Designing a minibinder against a bacterial FMN reductase-like protein

The surface our binder covers is the side of a helix, rich in charged residues, together with neighbouring strands and a loop. It belongs to a bacterial NADPH-dependent FMN reductase-like domain-containing protein, and a 75-residue minibinder meets it with strands and a loop of its own.

Target sequence: MKKILLISATSKTNYDLSKELKKLLVNDFSGIDVKIISLEDYELPLYTAKNSTLNDKKSLNNIRTITDYLVESDGVIFAGPEYNGSIPPILVNTITWISTTTEYWRDAFLNKIGLIVTSSGGGGNKFLLTLKIQLEHLGMVVMPRNITINNSSPLKKDSAKKILKQFVNLA

Starting binder: MDAEYLAEAREYMTPDELEALVRAARRSTDAVVYKDDSGFELFAERDEWSGKVRVYRRDKETGKFRILGVVPPRR

Computed backbone of the complex, before any changes:
Amino acid sequence: MKKILLISATSKTNYDLSKELKKLLVNDFSGIDVKIISLEDYELPLYTAKNSTLNDKKSLNNIRTITDYLVESDGVIFAGPEYNGSIPPILVNTITWISTTTEYWRDAFLNKIGLIVTSSGGGGNKFLLTLKIQLEHLGMVVMPRNITINNSSPLKKDSAKKILKQFVNLA
Amino acid sequence: MDAEYLAEAREYMTPDELEALVRAARRSTDAVVYKDDSGFELFAERDEWSGKVRVYRRDKETGKFRILGVVPPRR
């Protein structure tokens, strides 16, 4: 049974996109187990040079839960909006806490198959590119195609199914 | 099989203590602490998605988690 983790940076439209993609995955593939999380449900303090160690039980539990899901997954889908032409702060902050709390900074990401998707106001291309660069720095193998929806372009199910098929086969 | 997954954890606790810790972690929604020292914490937690129990050492100065052993879900 392949385990697919769907990480939505936010609880709104990208979470809705995540639910639609889970539906396509479950309908089109057997032998997969898909879990969606929203990072908004896993509160973490802002990582700074002066605040670089988690000390409270809730934050420790949150980062360990996310990290364990990531480690258990065969493939990870990242969904998020484009904020200020870049990656949402919550996602960057979460990635930073993961990489600084594992023994080796790449432990949760190395060699894992990743897919980036977005629901954004526009094309979301800067989010897609910026996150791809970060994930590849962490040692992930990121899929060459993305799934994008916006105000004028709803989810293209046939295209999404092809992209998801390639992702599942490689994961 | 379980012994292979728990080799590092046995540097810190007896087989009986480790089995008790793992059993407690399987029944809990929270981490189960075995030892909370000034320099590090030893605990176990069940992964809700996989059903695996992981035994951890957390370094309190660096904030890093080290996995000492992994126990598969009960059959």
């Amino acid at each position: 049974m392949k385990k697919i983790l769907l990480i939505s940076a936010t609880s709104k439209t990208n979470y809705d996109l995540s639910k639609e993609l889970k539906k396509l995955l479950v309908n089109d593939f057997s032998g997969i187990d898909v879990k969606i999380i929203s990072l908004e449900d896993y509160e973490l303090p802002l990582y700074t040079a002066k605040n670089s160690t988690l000390n409270d039980k809730k934050s420790l539990n949150n980062i360990r839960t996310i990290t364990d899901y990531l480690v258990e997954s065969d493939g990870v889908i990242f969904a998020g909006p484009e904020y200020n032409g870049s990656i949402p702060p919550i996602l960057v902050n979460t990635i930073t806490w993961i990489s600084t709390t594992t023994e080796y900074w790449r432990d949760a990401f190395l060699n894992k198959i990743g897919l980036i998707v977005t629901s954004s106001g526009g094309g979301g291309n800067k989010f897609l590119l910026t996150l791809k660069i970060q994930l590849e720095h962490l040692g992930m193998v990121v899929m060459p195609r993305n799934i994008t929806i916006n105000n004028s372009s709803p989810l293209k199910k046939d295209s999404a199914k092809k992209i998801l098929k390639q992702f599942v086969n490689l994961a | 099989m379980d012994a292979e997954y728990l080799a590092e954890a046995r540097e810190y606790m007896t087989p009986d203590e480790l089995e008790a810790l793992v059993r407690a972690a399987r029944r809990s929604t929270d981490a189960v602490v075995y030892k909370d020292d000034s320099g590090f914490e030893l605990f176990a937690e069940r992964d809700e998605w996989s059903g695996k129990v992981r035994v951890y050492r957390r370094d309190k100065e660096t904030g890093k988690f080290r996995i000492l052993g992994v126990v598969p879900p009960r059959r």

Every structure and outcome here is computed rather than measured. Each trial makes one replacement in the reference, meaning the best design so far, and only a replacement that improves on it is carried forward.

Trial 1. If I introduce Phe65→Met in the binder's fourth strand, does predicted binding go down?

Result: Yes, it drops sharply. Phe65 rests against target Leu60 and Arg64, and its backbone hydrogen-bonds to that of target Thr101. With methionine, no reliable binding arrangement emerges, so we can only infer that a flexible, nonpolar chain substitutes poorly for the ring.

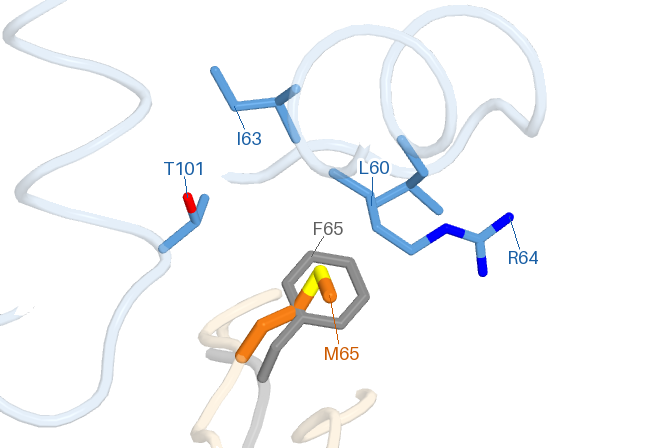
Phe65→Met, with the old side chain gray, the new one orange, and target Leu60, Ile63, Arg64 and Thr101 blue. Only one of the repeated predictions is pictured each time, with dashes for its possible hydrogen bonds; some don't hold up in repeat predictions, and the text doesn't count them.

Trial 2. Hypothetically, would Lys64→Gln, next door on that strand, make this binder worse or better?

Result: Far worse, by prediction. The lysine hydrogen-bonds to the target backbone at Thr100 and Thr102 and lies against Thr101. The variant cannot be placed with confidence; perhaps the shorter, neutral glutamine fails to hold that target loop.

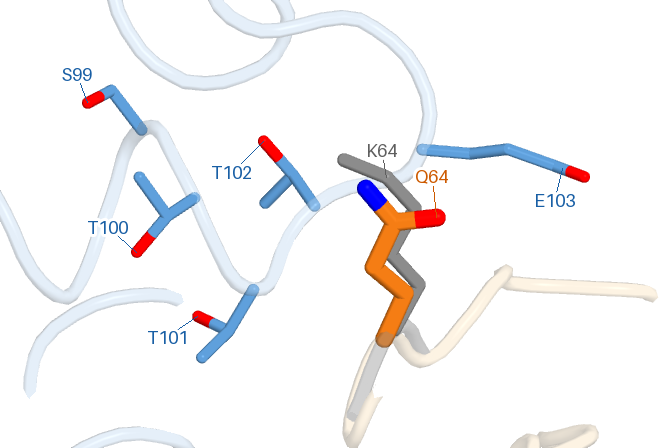
Lys64→Gln beside the target stretch from Ser99 to Glu103.

Trial 3. Does the Trp49→Arg variant, altered in a binder loop, outperform the reference?

Result: No, it is predicted to underperform badly. Trp49 nestles among target Lys3, Ile4, Leu5, Asp33, Lys35, Tyr69 and Ser73, with a hydrogen bond to Asp33. Arginine yields no trustworthy complex, plausibly because it removes a broad ring and brings positive charge near two target lysines.

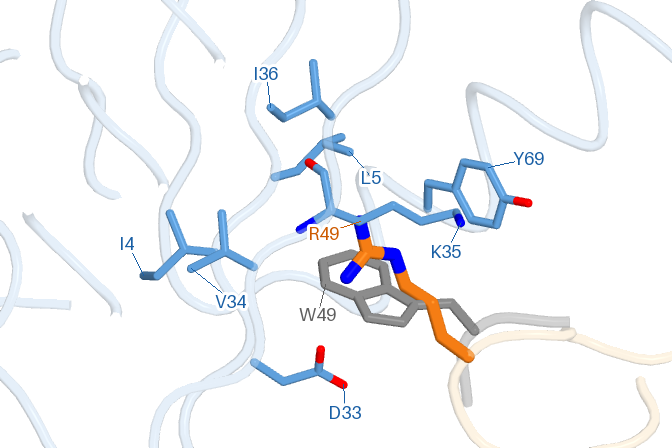
Trp49→Arg, laid onto the earlier design's pose, with target residues including Ile4, Leu5, Asp33, Lys35 and Tyr69.

Trial 4. Is the loop replacement Glu61→Gln deleterious to binding?

Result: No, it is predicted to be neutral. Either side chain only grazes target Thr53, so the charge seems to matter little here.

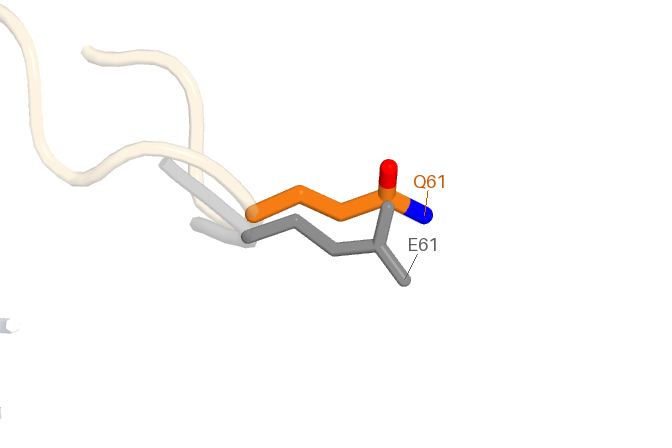
Glu61→Gln, with no target residue near enough to be drawn.

Trial 5. Suppose I claim that Phe65→Leu would impair recognition of the target. True?

Result: True, modelled recognition is severely impaired. As with methionine, giving up the ring that lies on target Leu60 and Arg64 leaves the binder's placement uncertain. Being hydrophobic is apparently not enough at this position.

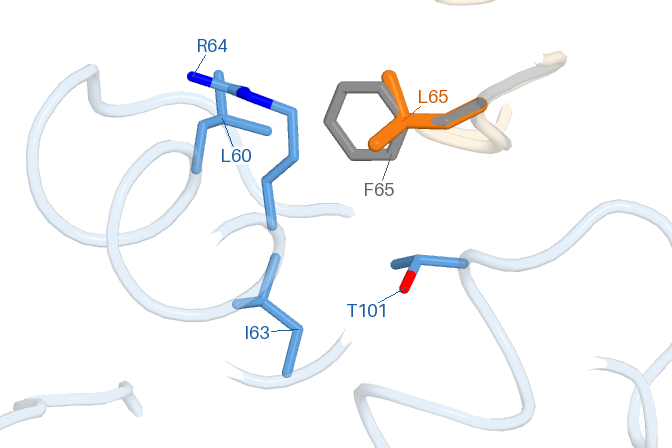
Phe65→Leu, laid onto the earlier design's pose, with target Leu60, Ile63, Arg64 and Thr101.

Trial 6. Rank Glu45→Arg, in the second strand, against the reference: which binds more strongly?

Result: The variant is predicted to be far stronger. Glu45 forms a salt bridge with target Arg64 but sits near the negative target Asp68. Arginine turns that repulsion into a salt bridge, hydrogen-bonds to target Asn61 and Thr65, and lies along Arg64. These gains seem to outweigh both the lost bridge and binder Phe43's lost contact with Arg64. Arg45 joins the reference.

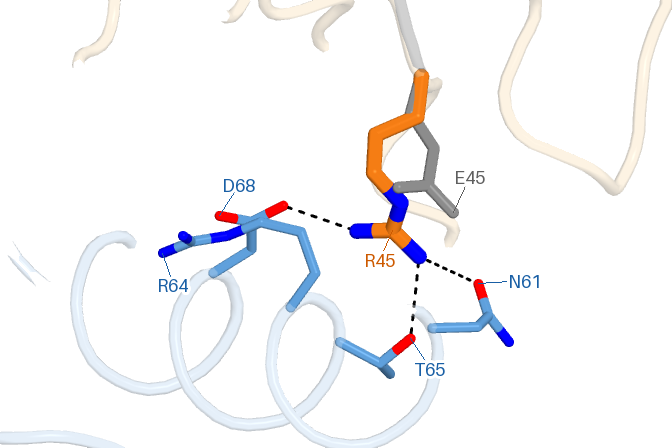
Glu45→Arg with target Asn61, Arg64, Thr65 and Asp68.

Trial 7. If I introduce Phe65→Leu with Arg45 in place, does binding go down?

Result: Yes, computed binding falls steeply. Leucine makes backbone hydrogen bonds with target Thr101 and Glu103 but loses the ring's packing against Leu60, Arg64 and Thr101. Around target Arg64, binder Phe43 gains contact, Tyr56 loses it, and Arg58 brings a like charge close. Backbone pairing apparently cannot make up the difference.

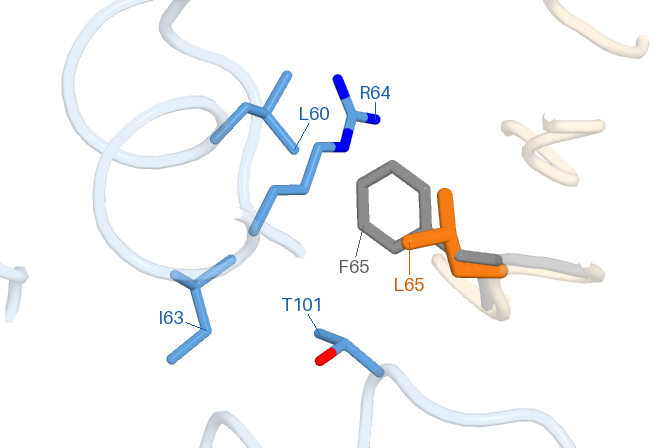
Phe65→Leu with target Leu60, Ile63, Arg64 and Thr101.

Trial 8. Would Arg58→Gln, in the third strand, make binding worse or better?

Result: Much worse, in the prediction. Arg58 leans on target Leu60, whereas glutamine only brushes Leu60 and Arg64. Binder Arg54 also stops packing against target Glu72, and binder Phe43 replaces Tyr56 against Arg64. Arginine's long chain may serve mainly to cover the leucine.

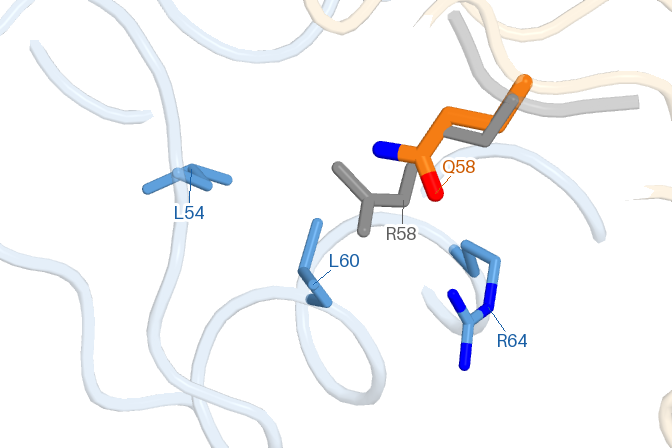
Arg58→Gln with target Leu54, Leu60 and Arg64.

Trial 9. Does the Asp47→Ser variant, changed in the second strand, outperform the reference?

Result: Yes, it is predicted to outperform. Asp47 touches target Tyr69 but puts negative charge beside target Asp68 and Glu72. Serine removes that charge and hydrogen-bonds to Glu72, as binder Ser50 now does too. Salt bridges from binder Lys52 to Glu72 and from binder Arg54 to Asp68 disappear, so relieved repulsion and new hydrogen bonds seem worth more. Ser47 joins Arg45 in the reference.

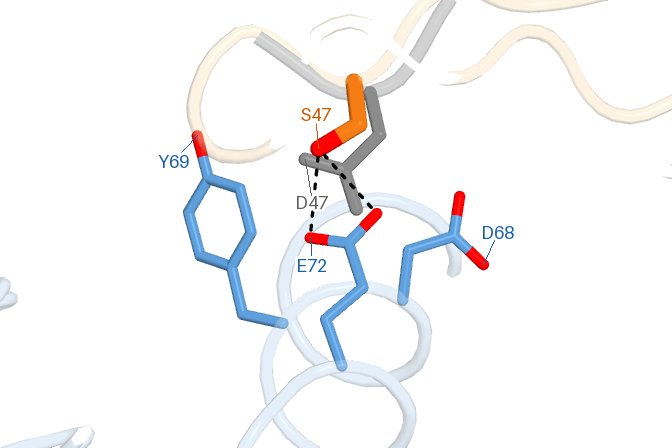
Asp47→Ser with target Asp68, Tyr69 and Glu72.

Trial 10. On this updated reference, is Phe65→Leu deleterious?

Result: Yes, it is computed to be deleterious, though less severely than before. Leucine keeps contact with target Arg64 and the backbone bond to Thr101, but no longer packs against Leu60 or Thr101. That partial fit may explain the smaller penalty.

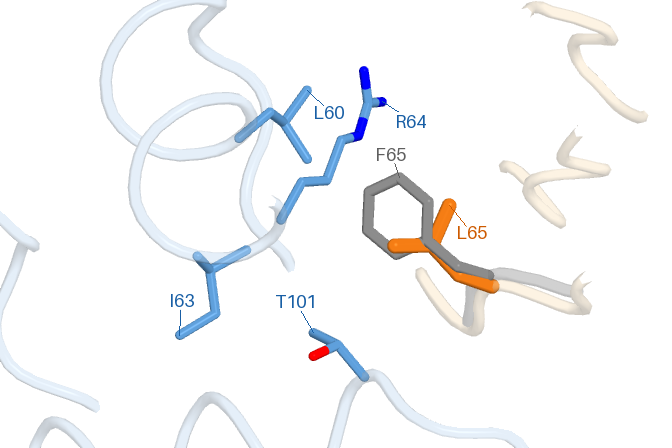
Phe65→Leu beside target Leu60, Ile63, Arg64 and Thr101.

Trial 11. Here is a statement: Arg58→Glu would impair recognition. True?

Result: True, predicted recognition suffers greatly. Glutamate gains a salt bridge with target Arg64 but leaves Leu60. Binder Phe43 again replaces Tyr56 against Arg64, and binder Lys64 gains contact with target Thr101. As with glutamine, lost packing is the likely cost, and a new charge pair does not repay it.

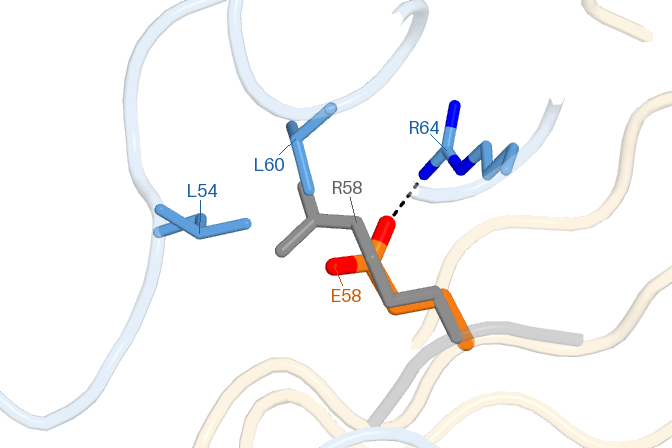
Arg58→Glu with target Leu54, Leu60 and Arg64.

Trial 12. Set the loop replacement Glu48→Asp against the reference: which binds more strongly?

Result: Neither; they look equivalent in the prediction. Glutamate hardly reaches target Tyr69, while aspartate rests on it and forms a hydrogen bond. The added contacts bring no evident benefit.

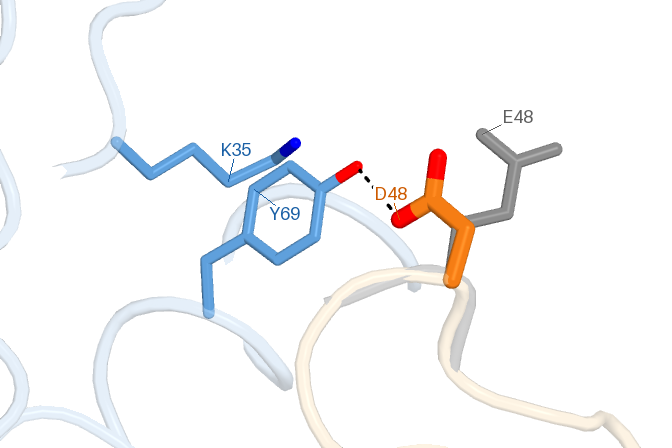
Glu48→Asp with target Lys35 and Tyr69.

Trial 13. If I introduce Ser50→Asn in the same loop, does binding go down?

Result: Yes, a large drop is predicted. Serine both touches target Glu72 and hydrogen-bonds to it; asparagine keeps the touch without the bond. Binder Arg45 also ends up near the like charge of target Arg64. The small hydroxyl probably has a geometry that the larger amide cannot match.

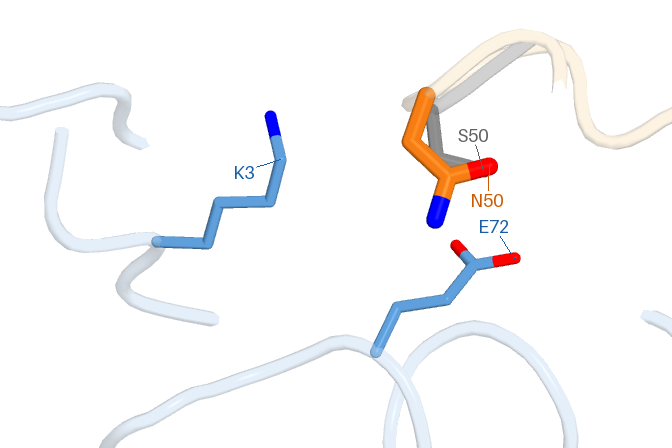
Ser50→Asn with target Lys3 and Glu72.

Trial 14. Hypothetically, would Ser50→Lys leave the binder worse or better?

Result: Worse, as modelled. Lysine lies against target Lys3 and Glu72, and the hydrogen bonds with Glu72 now involve backbone atoms, with no salt bridge between the pair. Binder Glu48 engages target Tyr69, and binder Arg54 regains its bridge to target Asp68. Losing the hydroxyl, and placing positive charge by Lys3, may outweigh those additions.

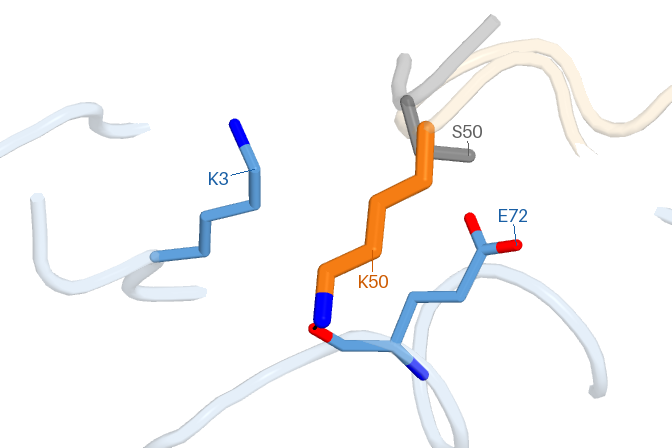
Ser50→Lys with target Lys3 and Glu72.

Trial 15. Does the Phe65→Trp variant outperform the reference?

Result: No, it is expected to underperform. Tryptophan contacts target Leu60, Ile63 and Arg64 and pairs its backbone with Thr101 and Glu103, though it stops packing against Thr101. The contacts do not clearly explain the decline; the bigger ring may simply fit less comfortably.

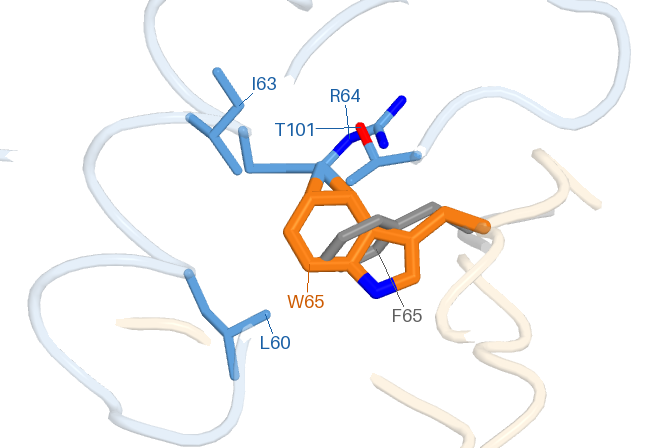
Phe65→Trp with target Leu60, Ile63, Arg64 and Thr101.

Trial 16. Is Arg58→Tyr deleterious to binding?

Result: No, the computed effect is neutral. Tyrosine stays against target Leu60 and adds a hydrogen bond to the backbone of target Leu54. Taken with glutamine and glutamate, this suggests that packing matters more here than positive charge. The reference keeps Arg58.

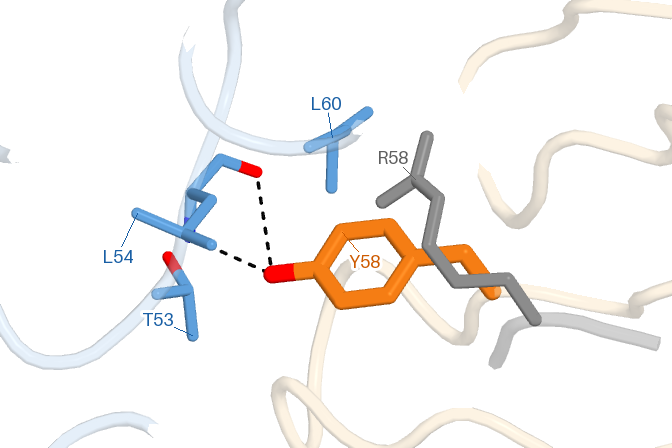
Arg58→Tyr with target Thr53, Leu54 and Leu60.

Trial 17. Suppose I say that Thr14→Ser, in a binder loop, would impair recognition. True?

Result: Not true; predicted recognition stays steady. Neither residue makes lasting contact with the target, and a contact gained between binder Lys64 and target Thr101 makes no apparent difference.

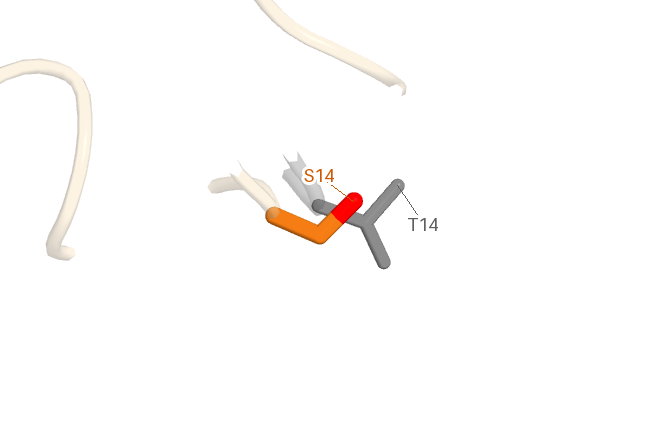
Thr14→Ser, with no target residue close enough to be shown.

Trial 18. Rank Phe65→Glu against the reference: which binds more strongly?

Result: Neither; their predicted binding is about equal. Glutamate gives up packing against target Leu60 and Thr101 but lies along Arg64, forms a salt bridge with it, and pairs its backbone with Thr101 and Glu103. Elsewhere, binder Asp30 bridges to target Lys57, binder Arg58 trades Leu60 for the backbone of target Leu54, binder Phe43 replaces Tyr56 against Arg64, and binder Lys64 loses its bond to target Thr100. The new polar contacts may compensate for the lost packing, so a ring is not indispensable. The reference keeps Phe65.

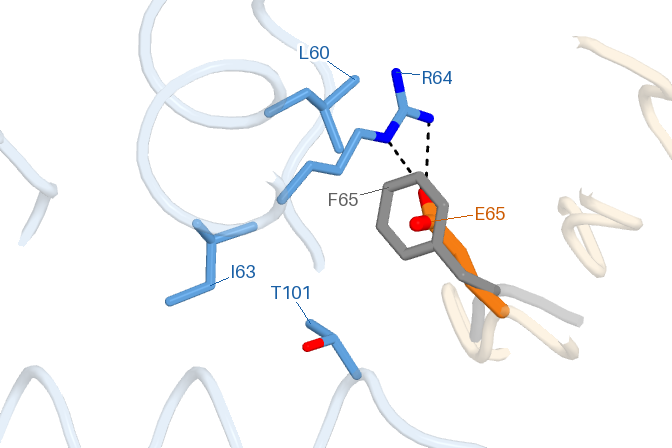
Phe65→Glu with target Leu60, Ile63, Arg64 and Thr101.

The best design overall carries Glu45→Arg and Asp47→Ser. It is predicted to bind far better than the start, and its interface is modelled with confidence.

Final binder: MDAEYLAEAREYMTPDELEALVRAARRSTDAVVYKDDSGFELFARRSEWSGKVRVYRRDKETGKFRILGVVPPRR

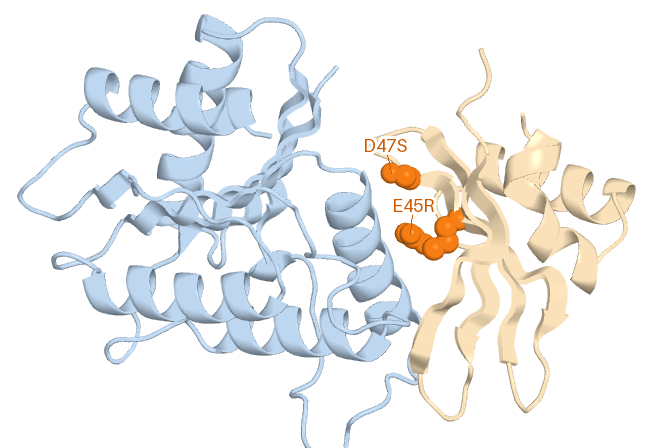
The whole final complex, with the target pale blue, the binder pale orange, and the side chains from Glu45→Arg and Asp47→Ser as orange spheres.

So what does this target want from a binder? Opposite its acidic Asp68 and Glu72, the predictions favor hydrogen-bond donors and well-placed positive charge: a long arginine at binder position 45 and small hydroxyls at 47 and 50. Binder Arg54 and Tyr56 also engage this patch, and binder Arg66 pairs with target Glu103, though these positions are untested.

On either side, the predictions favor a broad tryptophan ring at binder position 49 and a lysine at 64 that reaches the target loop's backbone. Binder position 58 does best with a side chain able to cover target Leu60, either arginine or tyrosine. Position 65 suits phenylalanine, with glutamate a comparable alternative that pairs with target Arg64.

The binder choices they disfavor are acids at 45 and 47, arginine at 49, asparagine or lysine at 50, glutamine or glutamate at 58, glutamine at 64, and methionine, leucine or tryptophan at 65.